Replacements in a minibinder against ribonuclease P protein

The target is the ribonuclease P protein component from unclassified Candidatus Gracilibacteria.

Target sequence: MIAKKYRLSEREIKRVFREKKPFFSSMMVANVRKNNFSHARVGILLSGKNTPGSVNRNAFRRLFYKSAWKILESEYDVVVVLKKGTKLSHKNPQDLENFQQNLDFIFQKILSQ

Starting binder: GEEEEDEGGDSGLMYTLLAIQSMPLYKNSKSDQEFINNIAKMLDEKTAKKLLAINKSKKYKSADARQRALKRVVRQAFKNQ

Predicted structure:
Amino acid sequence: MIAKKYRLSEREIKRVFREKKPFFSSMMVANVRKNNFSHARVGILLSGKNTPGSVNRNAFRRLFYKSAWKILESEYDVVVVLKKGTKLSHKNPQDLENFQQNLDFIFQKILSQ
Amino acid sequence: GEEEEDEGGDSGLMYTLLAIQSMPLYKNSKSDQEFINNIAKMLDEKTAKKLLAINKSKKYKSADARQRALKRVVRQAFKNQ
């Protein structure tokens, strides 16, 4: 789990969505904005269509923050959303693994830009 | 205006933000096809064409009115998955 200073507020998320250059994986999109801090700030939007049930959403939110360590020393604000058609359950180990792999891929792309 | 009914979690915010994002994407696209291709990566081609039409349309009295129309299209796309 990452500290709260690494987490975007709703207002900050809105600012990131004004950027023109998203990063894509098979299941998700990252919206990225360079910031003026010495560290990243991250957030994920989890809809009921992609992640039914509040327990389910909380599980994927925890996994997102656990996985974000790879980007924390960068100067990027990053917001992740799931694509239309992606449906995830925390009770499916393959969904957990695929979600993790998609995050790792997208974070690597952001860092190598 | 009232945000769309919450379908669980961050749904309403997500639809709003995707709708808002389509506006600068339209402005900065070199062609209609480029806009469609970019939006289809997130949603689908049918939805992208609807978003394009709304962004091109001159019938909207304000940016807020256009944004509401865009948001409705995004929400419908997710309801149809």
């Amino acid at each position: 789990m990452i500290a709260k200073k690494y987490r975007l507020s709703e207002r900050e998320i809105k600012r990131v969505f004004r950027e023109k250059k998203p990063f894509f994986s098979s299941m998700m999109v990252a919206n990225v904005r360079k910031n003026n801090f010495s560290h990243a700030r991250v957030g994920i939007l989890l809809s009921g269509k992609n992640t039914p049930g509040s327990v389910n959403r909380n599980a994927f939110r925890r996994l997102f923050y656990k996985s974000a360590w790879k980007i924390l020393e960068s100067e990027y604000d990053v917001v992740v959303v799931l694509k239309k058609g992606t449906k995830l359950s925390h009770k499916n180990p393959q969904d957990l693994e695929n979600f993790q792999q998609n995050l790792d891929f997208i974070f690597q792309k952001i860092l190598s830009q | 205006g009232e945000e769309e009914e919450d379908e669980g979690g961050d749904s309403g915010l997500m639809y709003t933000l995707l709708a808002i994002q389509s506006m600068p994407l339209y402005k900065n696209s070199k062609s209609d096809q480029e806009f469609i291709n970019n939006i289809a990566k997130m949603l689908d081609e049918k939805t992208a064409k609807k978003l394009l039409a709304i962004n091109k349309s001159k019938k909207y009295k304000s940016a807020d009115a256009r944004q509401r129309a865009l948001k409705r299209v995004v929400r419908q796309a997710f309801k149809n998955q």

All structures and binding outcomes here are computed predictions, and none has been measured.

1. Is N28H worth synthesizing for tighter binding? The starting binder is our template, the best design so far, and its Asn28, in helix 1, has no lasting contact with the target. Result: No, it is predicted to bind far worse. The mutant has no reliable placement on the target, so there are no contacts to explain why.

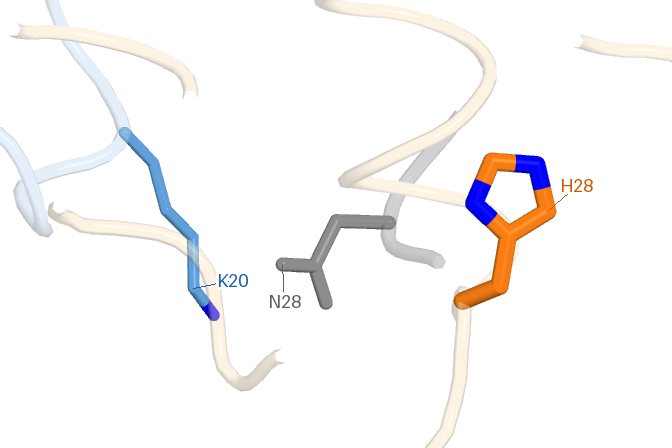
N28H laid onto the template's pose near target Lys20, with the old side chain gray, the new one orange and target residues blue. Dashes in these pictures mark polar contacts in a single prediction; the text follows the consensus of the predictions, so the two can differ.

2. Does L18R compromise binding? Binder Leu18, in helix 1, only grazes target Phe17. Result: Yes, predicted binding is severely compromised. No dependable pose emerges. Perhaps a positive charge is unwelcome near target Arg18 and Lys20, or the binder needs the leucine for its own fold.

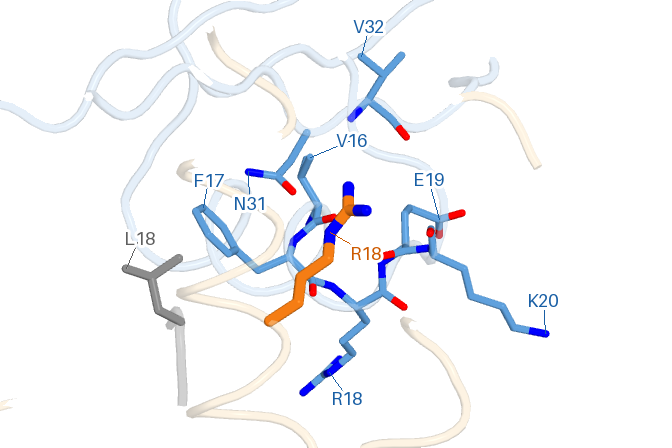
L18R laid onto the template's pose, near target Phe17, Arg18, Lys20 and Asn31.

3. How does binding shift, if at all, with P24T/I36K? Binder Pro24, in helix 1, brushes target Arg18, while Ile36, in helix 2, makes no persistent contact. Result: Predicted binding shifts upward, and this mutant becomes the template. Thr24 settles against Arg18, and Lys36 stays off the interface. Binder Leu17 also reaches target Ile13, and binder Phe78 reaches target Lys49. Removing proline restores a backbone NH and may let helix 1 sit better, but the credit belongs to the pair.

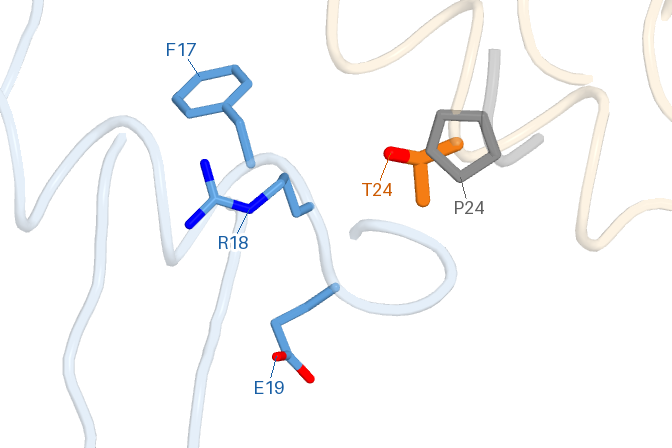
P24T beside target Phe17, Arg18 and Glu19.

4. Would N28H make this new template bind any differently? Binder Asn28 still lacks a regular partner on the target. Result: Yes, it is predicted to bind more strongly, and His28 joins the template. The histidine ring lies against target Lys20. The same replacement was very damaging in mutant 1, so its value depends on its surroundings. Possibly Thr24, one turn away, lets the helix present the ring to the lysine.

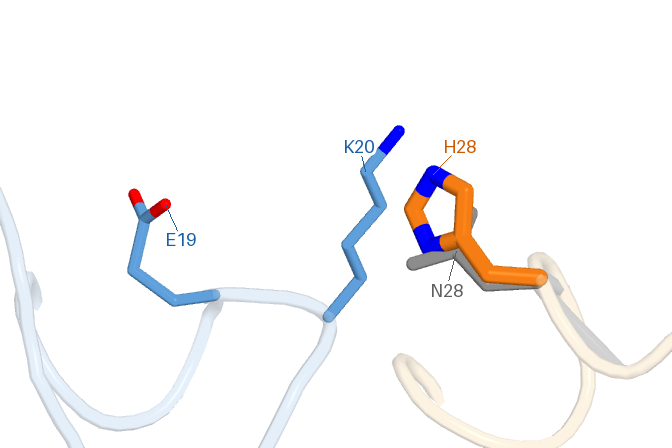
N28H beside target Glu19 and Lys20.

5. Is L13A/K79Q harmful or helpful to the complex? Binder Leu13, in helix 1, rests against target Glu10, and Lys79, in helix 4, skims target Lys49. Result: Harmful, by prediction, so the template stands. Ala13 loses Glu10, while Gln79 remains marginal. Binder Ile20 gains target Lys14, but binder Gln81 loses its hydrogen bond to the target's Lys49 backbone. That loss may matter, though we cannot assign it to either replacement.

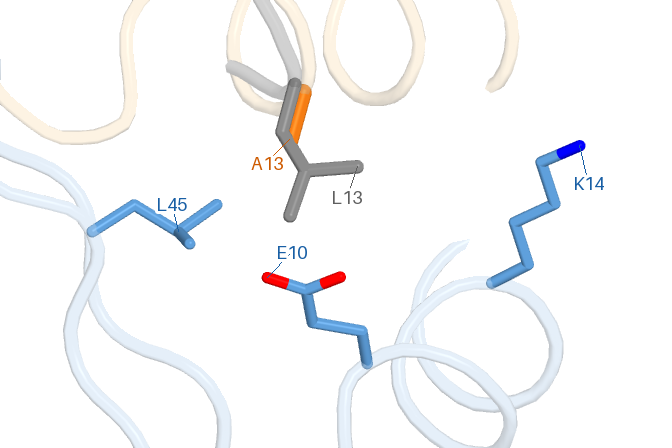
L13A with target Glu10, Lys14 and Leu45.

6. Would you expect L13G alone to help the binder engage? It removes the whole side chain that meets target Glu10. Result: No, predicted engagement seems unaffected, and we keep the template. Gly13 has no stable contact. Binder Asp10 and Leu17 ease away from target Leu46 and Leu45 respectively, while binder Gln81 gains side-chain contact with target Lys49. The Glu10 contact looks dispensable, which casts suspicion on K79Q in mutant 5 without proving it responsible.

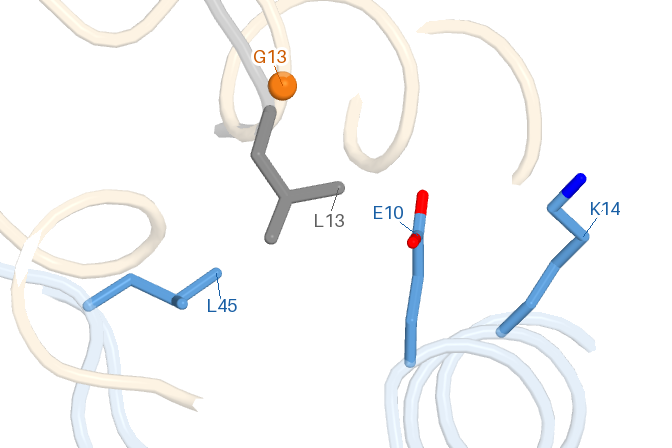
L13G with target Glu10, Lys14 and Leu45.

7. Is L17Y worth making if we want a tighter complex? Binder Leu17, in helix 1, nestles among target Ile13, Lys14, Phe17 and Leu45. Result: No, it is predicted to bind worse, and the template is unchanged. Tyr17 keeps only Phe17. A large, rigid ring with a polar tip likely fits poorly in this mostly hydrophobic spot.

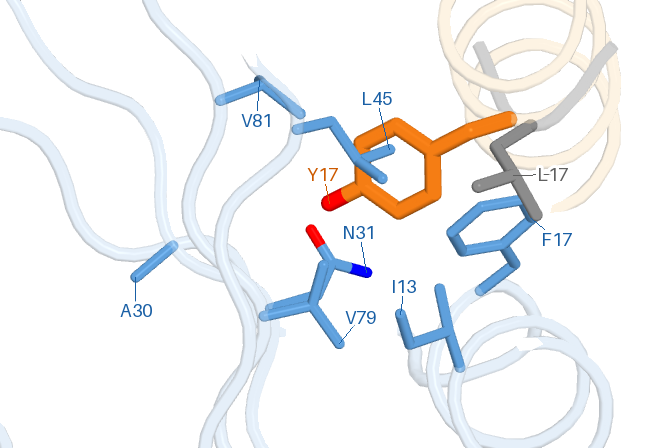
L17Y among target residues including Ile13, Phe17, Asn31 and Leu45.

8. Does L43F/F78M weaken binding? Binder Leu43, in helix 2, grazes target Lys84, and Phe78, in helix 4, lies against both Lys49 and Lys84. Result: Yes, predicted binding is weaker, so neither is kept. Phe43 now meets Lys84, but Met78 holds Lys84 alone. Binder Gln81 loses its hydrogen bond to target Lys49, and binder Leu17 loses target Leu45. A flat ring at 78 may support both lysines better than methionine does, though Phe43 could also be disruptive.

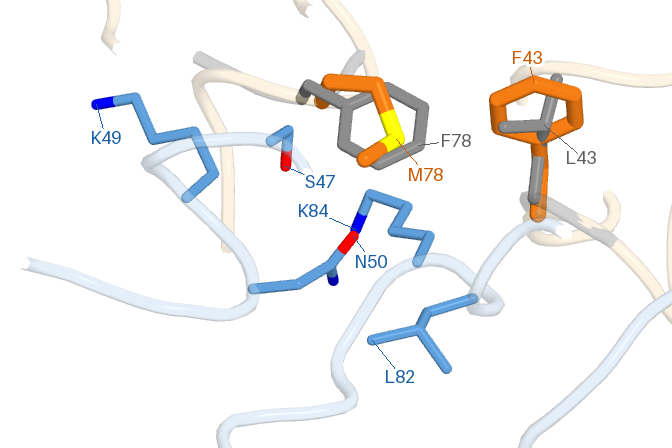
L43F/F78M near target Ser47, Lys49 and Lys84.

9. Which way, if any, does L13I move binding? Here the binder leucine against target Glu10 becomes its branched isomer. Result: Predicted binding hardly moves, and the template stays. Ile13 keeps Glu10. Binder Met42 gains target Pro22, while binder Leu17 loses target Leu45. With glycine also tolerated, position 13 seems undemanding in this template.

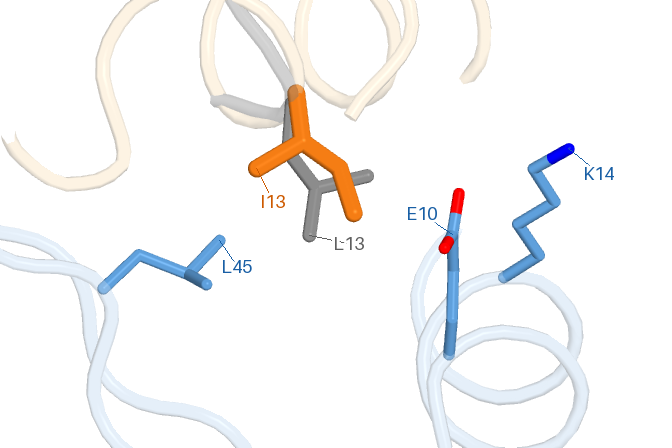
L13I with target Glu10, Lys14 and Leu45.

10. Would L17P/D44G bind any differently from the template? Binder Leu17 contacts target Ile13, Lys14, Phe17 and Leu45, and binder Asp44, in a loop, forms a salt bridge with target Lys84. Result: Yes, far more weakly by prediction, and the pair is dropped. The mutant finds no convincing position on the target. Proline could distort helix 1, and glycine cannot make the salt bridge; either or both might be responsible.

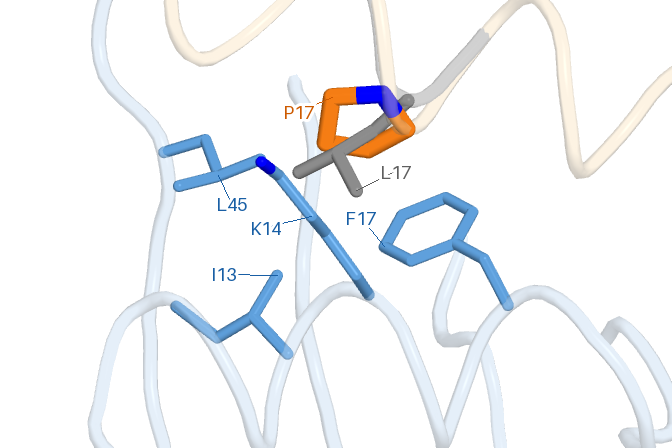
L17P with target Ile13, Lys14, Phe17 and Leu45.

11. Does Q81L help or harm the complex? Gln81, the binder's last residue, hydrogen-bonds to the backbone of target Lys49 and Gly85 and leans on Lys84. Result: It is predicted to harm it, so Gln81 stays. Leu81 touches target Lys49, Asn50, Lys84 and Gly85, but both hydrogen bonds are gone. Binder Ala77 gains a backbone hydrogen bond to Lys84, and binder Leu17 loses target Leu45. The exposed backbone of these loops probably favors a polar partner over more hydrophobic contact.

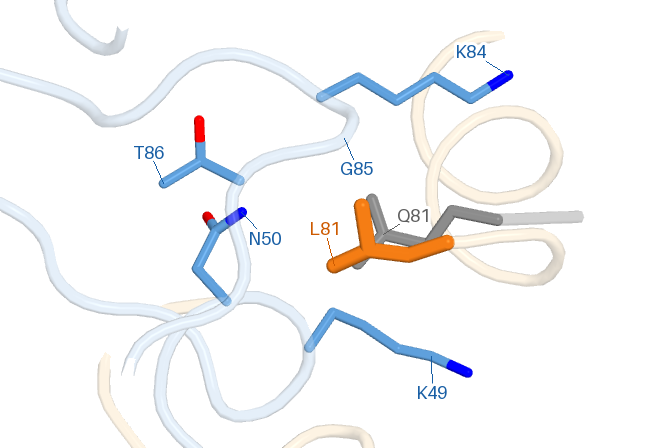
Q81L among target Lys49, Asn50, Lys84, Gly85 and Thr86.

12. Should K41R/D44E help the binder engage? Both replacements preserve charge. Binder Lys41, in helix 2, lies against target Phe24, and binder Asp44 pairs with target Lys84. Result: No, it is predicted to hinder engagement greatly, and the template holds. Arg41 retains Phe24, and Glu44 touches Lys84 but forms no salt bridge. Binder Leu17 again loses target Leu45. Glutamate's extra carbon may misplace the charge, although an effect of Arg41 cannot be excluded.

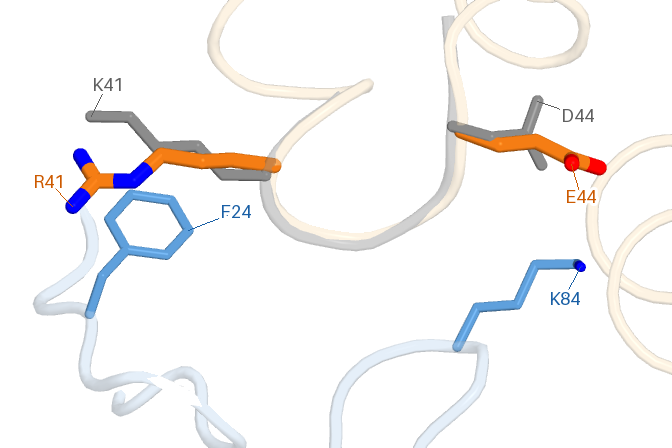
K41R/D44E with target Phe24 and Lys84.

13. Would Q21I be worth synthesizing for higher affinity? Binder Gln21, in helix 1, rests on target Phe17 and hydrogen-bonds to target Asn31. Result: No, its predicted binding is far worse, so Gln21 stays. Ile21 touches target Pro22 and Asn31 but gives up Phe17 and the hydrogen bond. Binder Leu13 and Met14 gain contacts, while binder Asp10 and Ser11 loosen their hold on target Leu46 and Gly48. Glutamine's long, polar side chain probably helps position the whole helix.

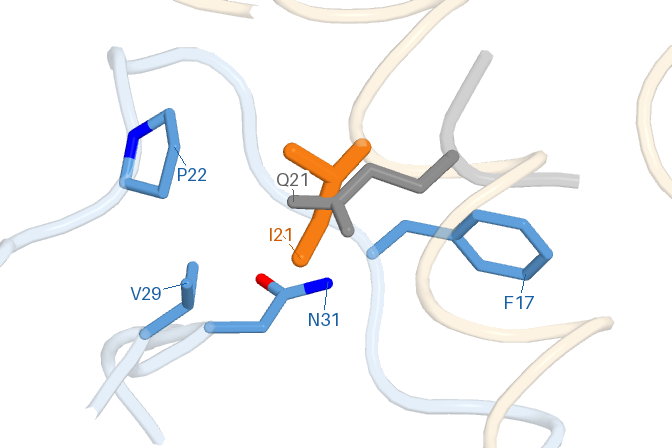
Q21I among target Phe17, Pro22, Val29 and Asn31.

14. Does L17A compromise binding? It shortens the binder leucine that meets target Ile13, Lys14, Phe17 and Leu45. Result: It doesn't; predicted binding strengthens, and this mutant becomes the template. Ala17 keeps only Phe17, but binder Leu13, one turn earlier, takes over Ile13, Lys14 and Leu45. Tyrosine also kept only Phe17, without that compensation. A small, helix-friendly residue seems to leave room for its neighbor to fit better.

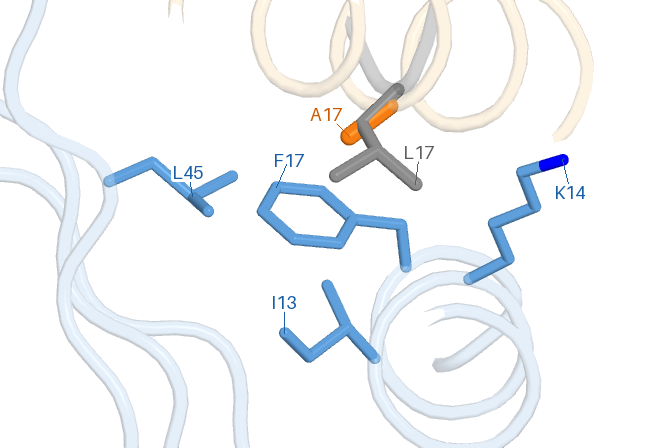
L17A with target Ile13, Lys14, Phe17 and Leu45.

15. How does binding respond to A77K? Binder Ala77, in helix 4, makes only glancing contact with target Lys84. Result: Predicted binding shifts sharply downward, and Ala77 is retained. Lys77 presses against Lys84, bringing two positive charges together, and repulsion is the likely cost. Binder Leu25 also loses target Pro22, and binder Gln81 loses its hydrogen bond to target Lys49.

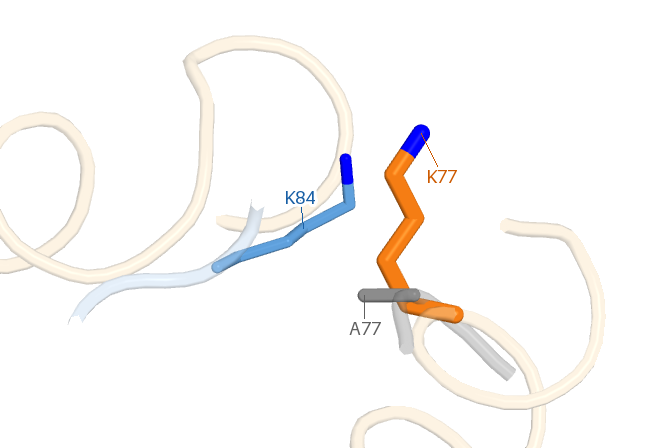
A77K beside target Lys84.

16. Would G9V change how well the template binds? Binder Gly9, in the loop before helix 1, brushes target Leu46 and Arg57. Result: No, predicted binding is essentially the same, and the template stays. Val9 only skims target Ile44, Leu45 and Arg61. Binder Gly8 and Asp10 lose their backbone-to-backbone hydrogen bonds with target Gly48 and Leu46, and Asp10 leaves Leu45. The contacts do not explain why this costs so little.

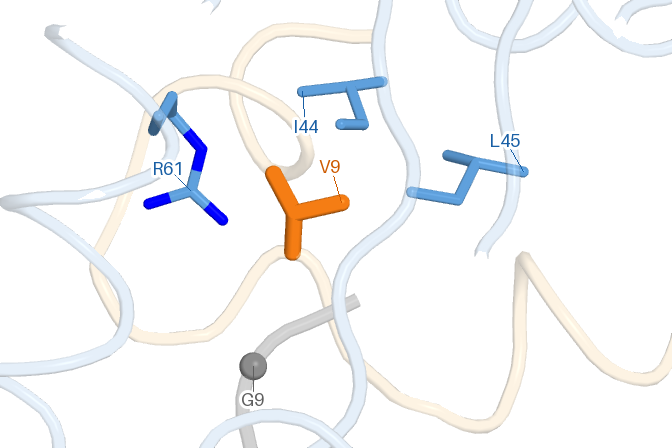
G9V near target Ile44, Leu45 and Arg61, with the old binder laid onto the new pose.

The best design is mutant 14, which carries L17A/P24T/N28H/I36K and is predicted to bind far better than the starting binder.

Final binder: GEEEEDEGGDSGLMYTALAIQSMTLYKHSKSDQEFKNNIAKMLDEKTAKKLLAINKSKKYKSADARQRALKRVVRQAFKNQ

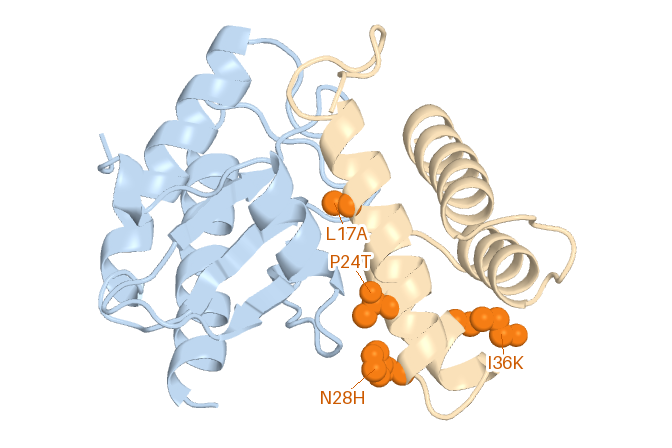
The final complex, with the target pale blue, the binder pale orange and the side chains that differ from the start as orange spheres.

What, then, does this target want? Along binder helix 1, the predictions favor a small residue at 17, with Leu13 covering target Ile13, Lys14 and Leu45 and Met14 also meeting Leu45. They favor glutamine at 21, bridging target Phe17 and Asn31. Thr24 lies against target Arg18 and hydrogen-bonds to the Phe17 backbone, and His28 meets target Lys20, though histidine helps only after P24T/I36K. Just before the helix, binder Asp10 pairs with target Arg61.

Around target Lys49 and Lys84, the predictions favor a short acid at binder position 44, an aromatic ring at 78 and a hydrogen-bonding amide at 81, although the evidence for 44 and 78 comes from double mutants. Binder Met42 adds a backbone hydrogen bond to Lys84 and, with Lys41, covers target Phe24.

The predictions argue against positive charge at binder positions 18 and 77, tyrosine and probably proline at 17, and trading either glutamine, 21 or 81, for a hydrophobic side chain.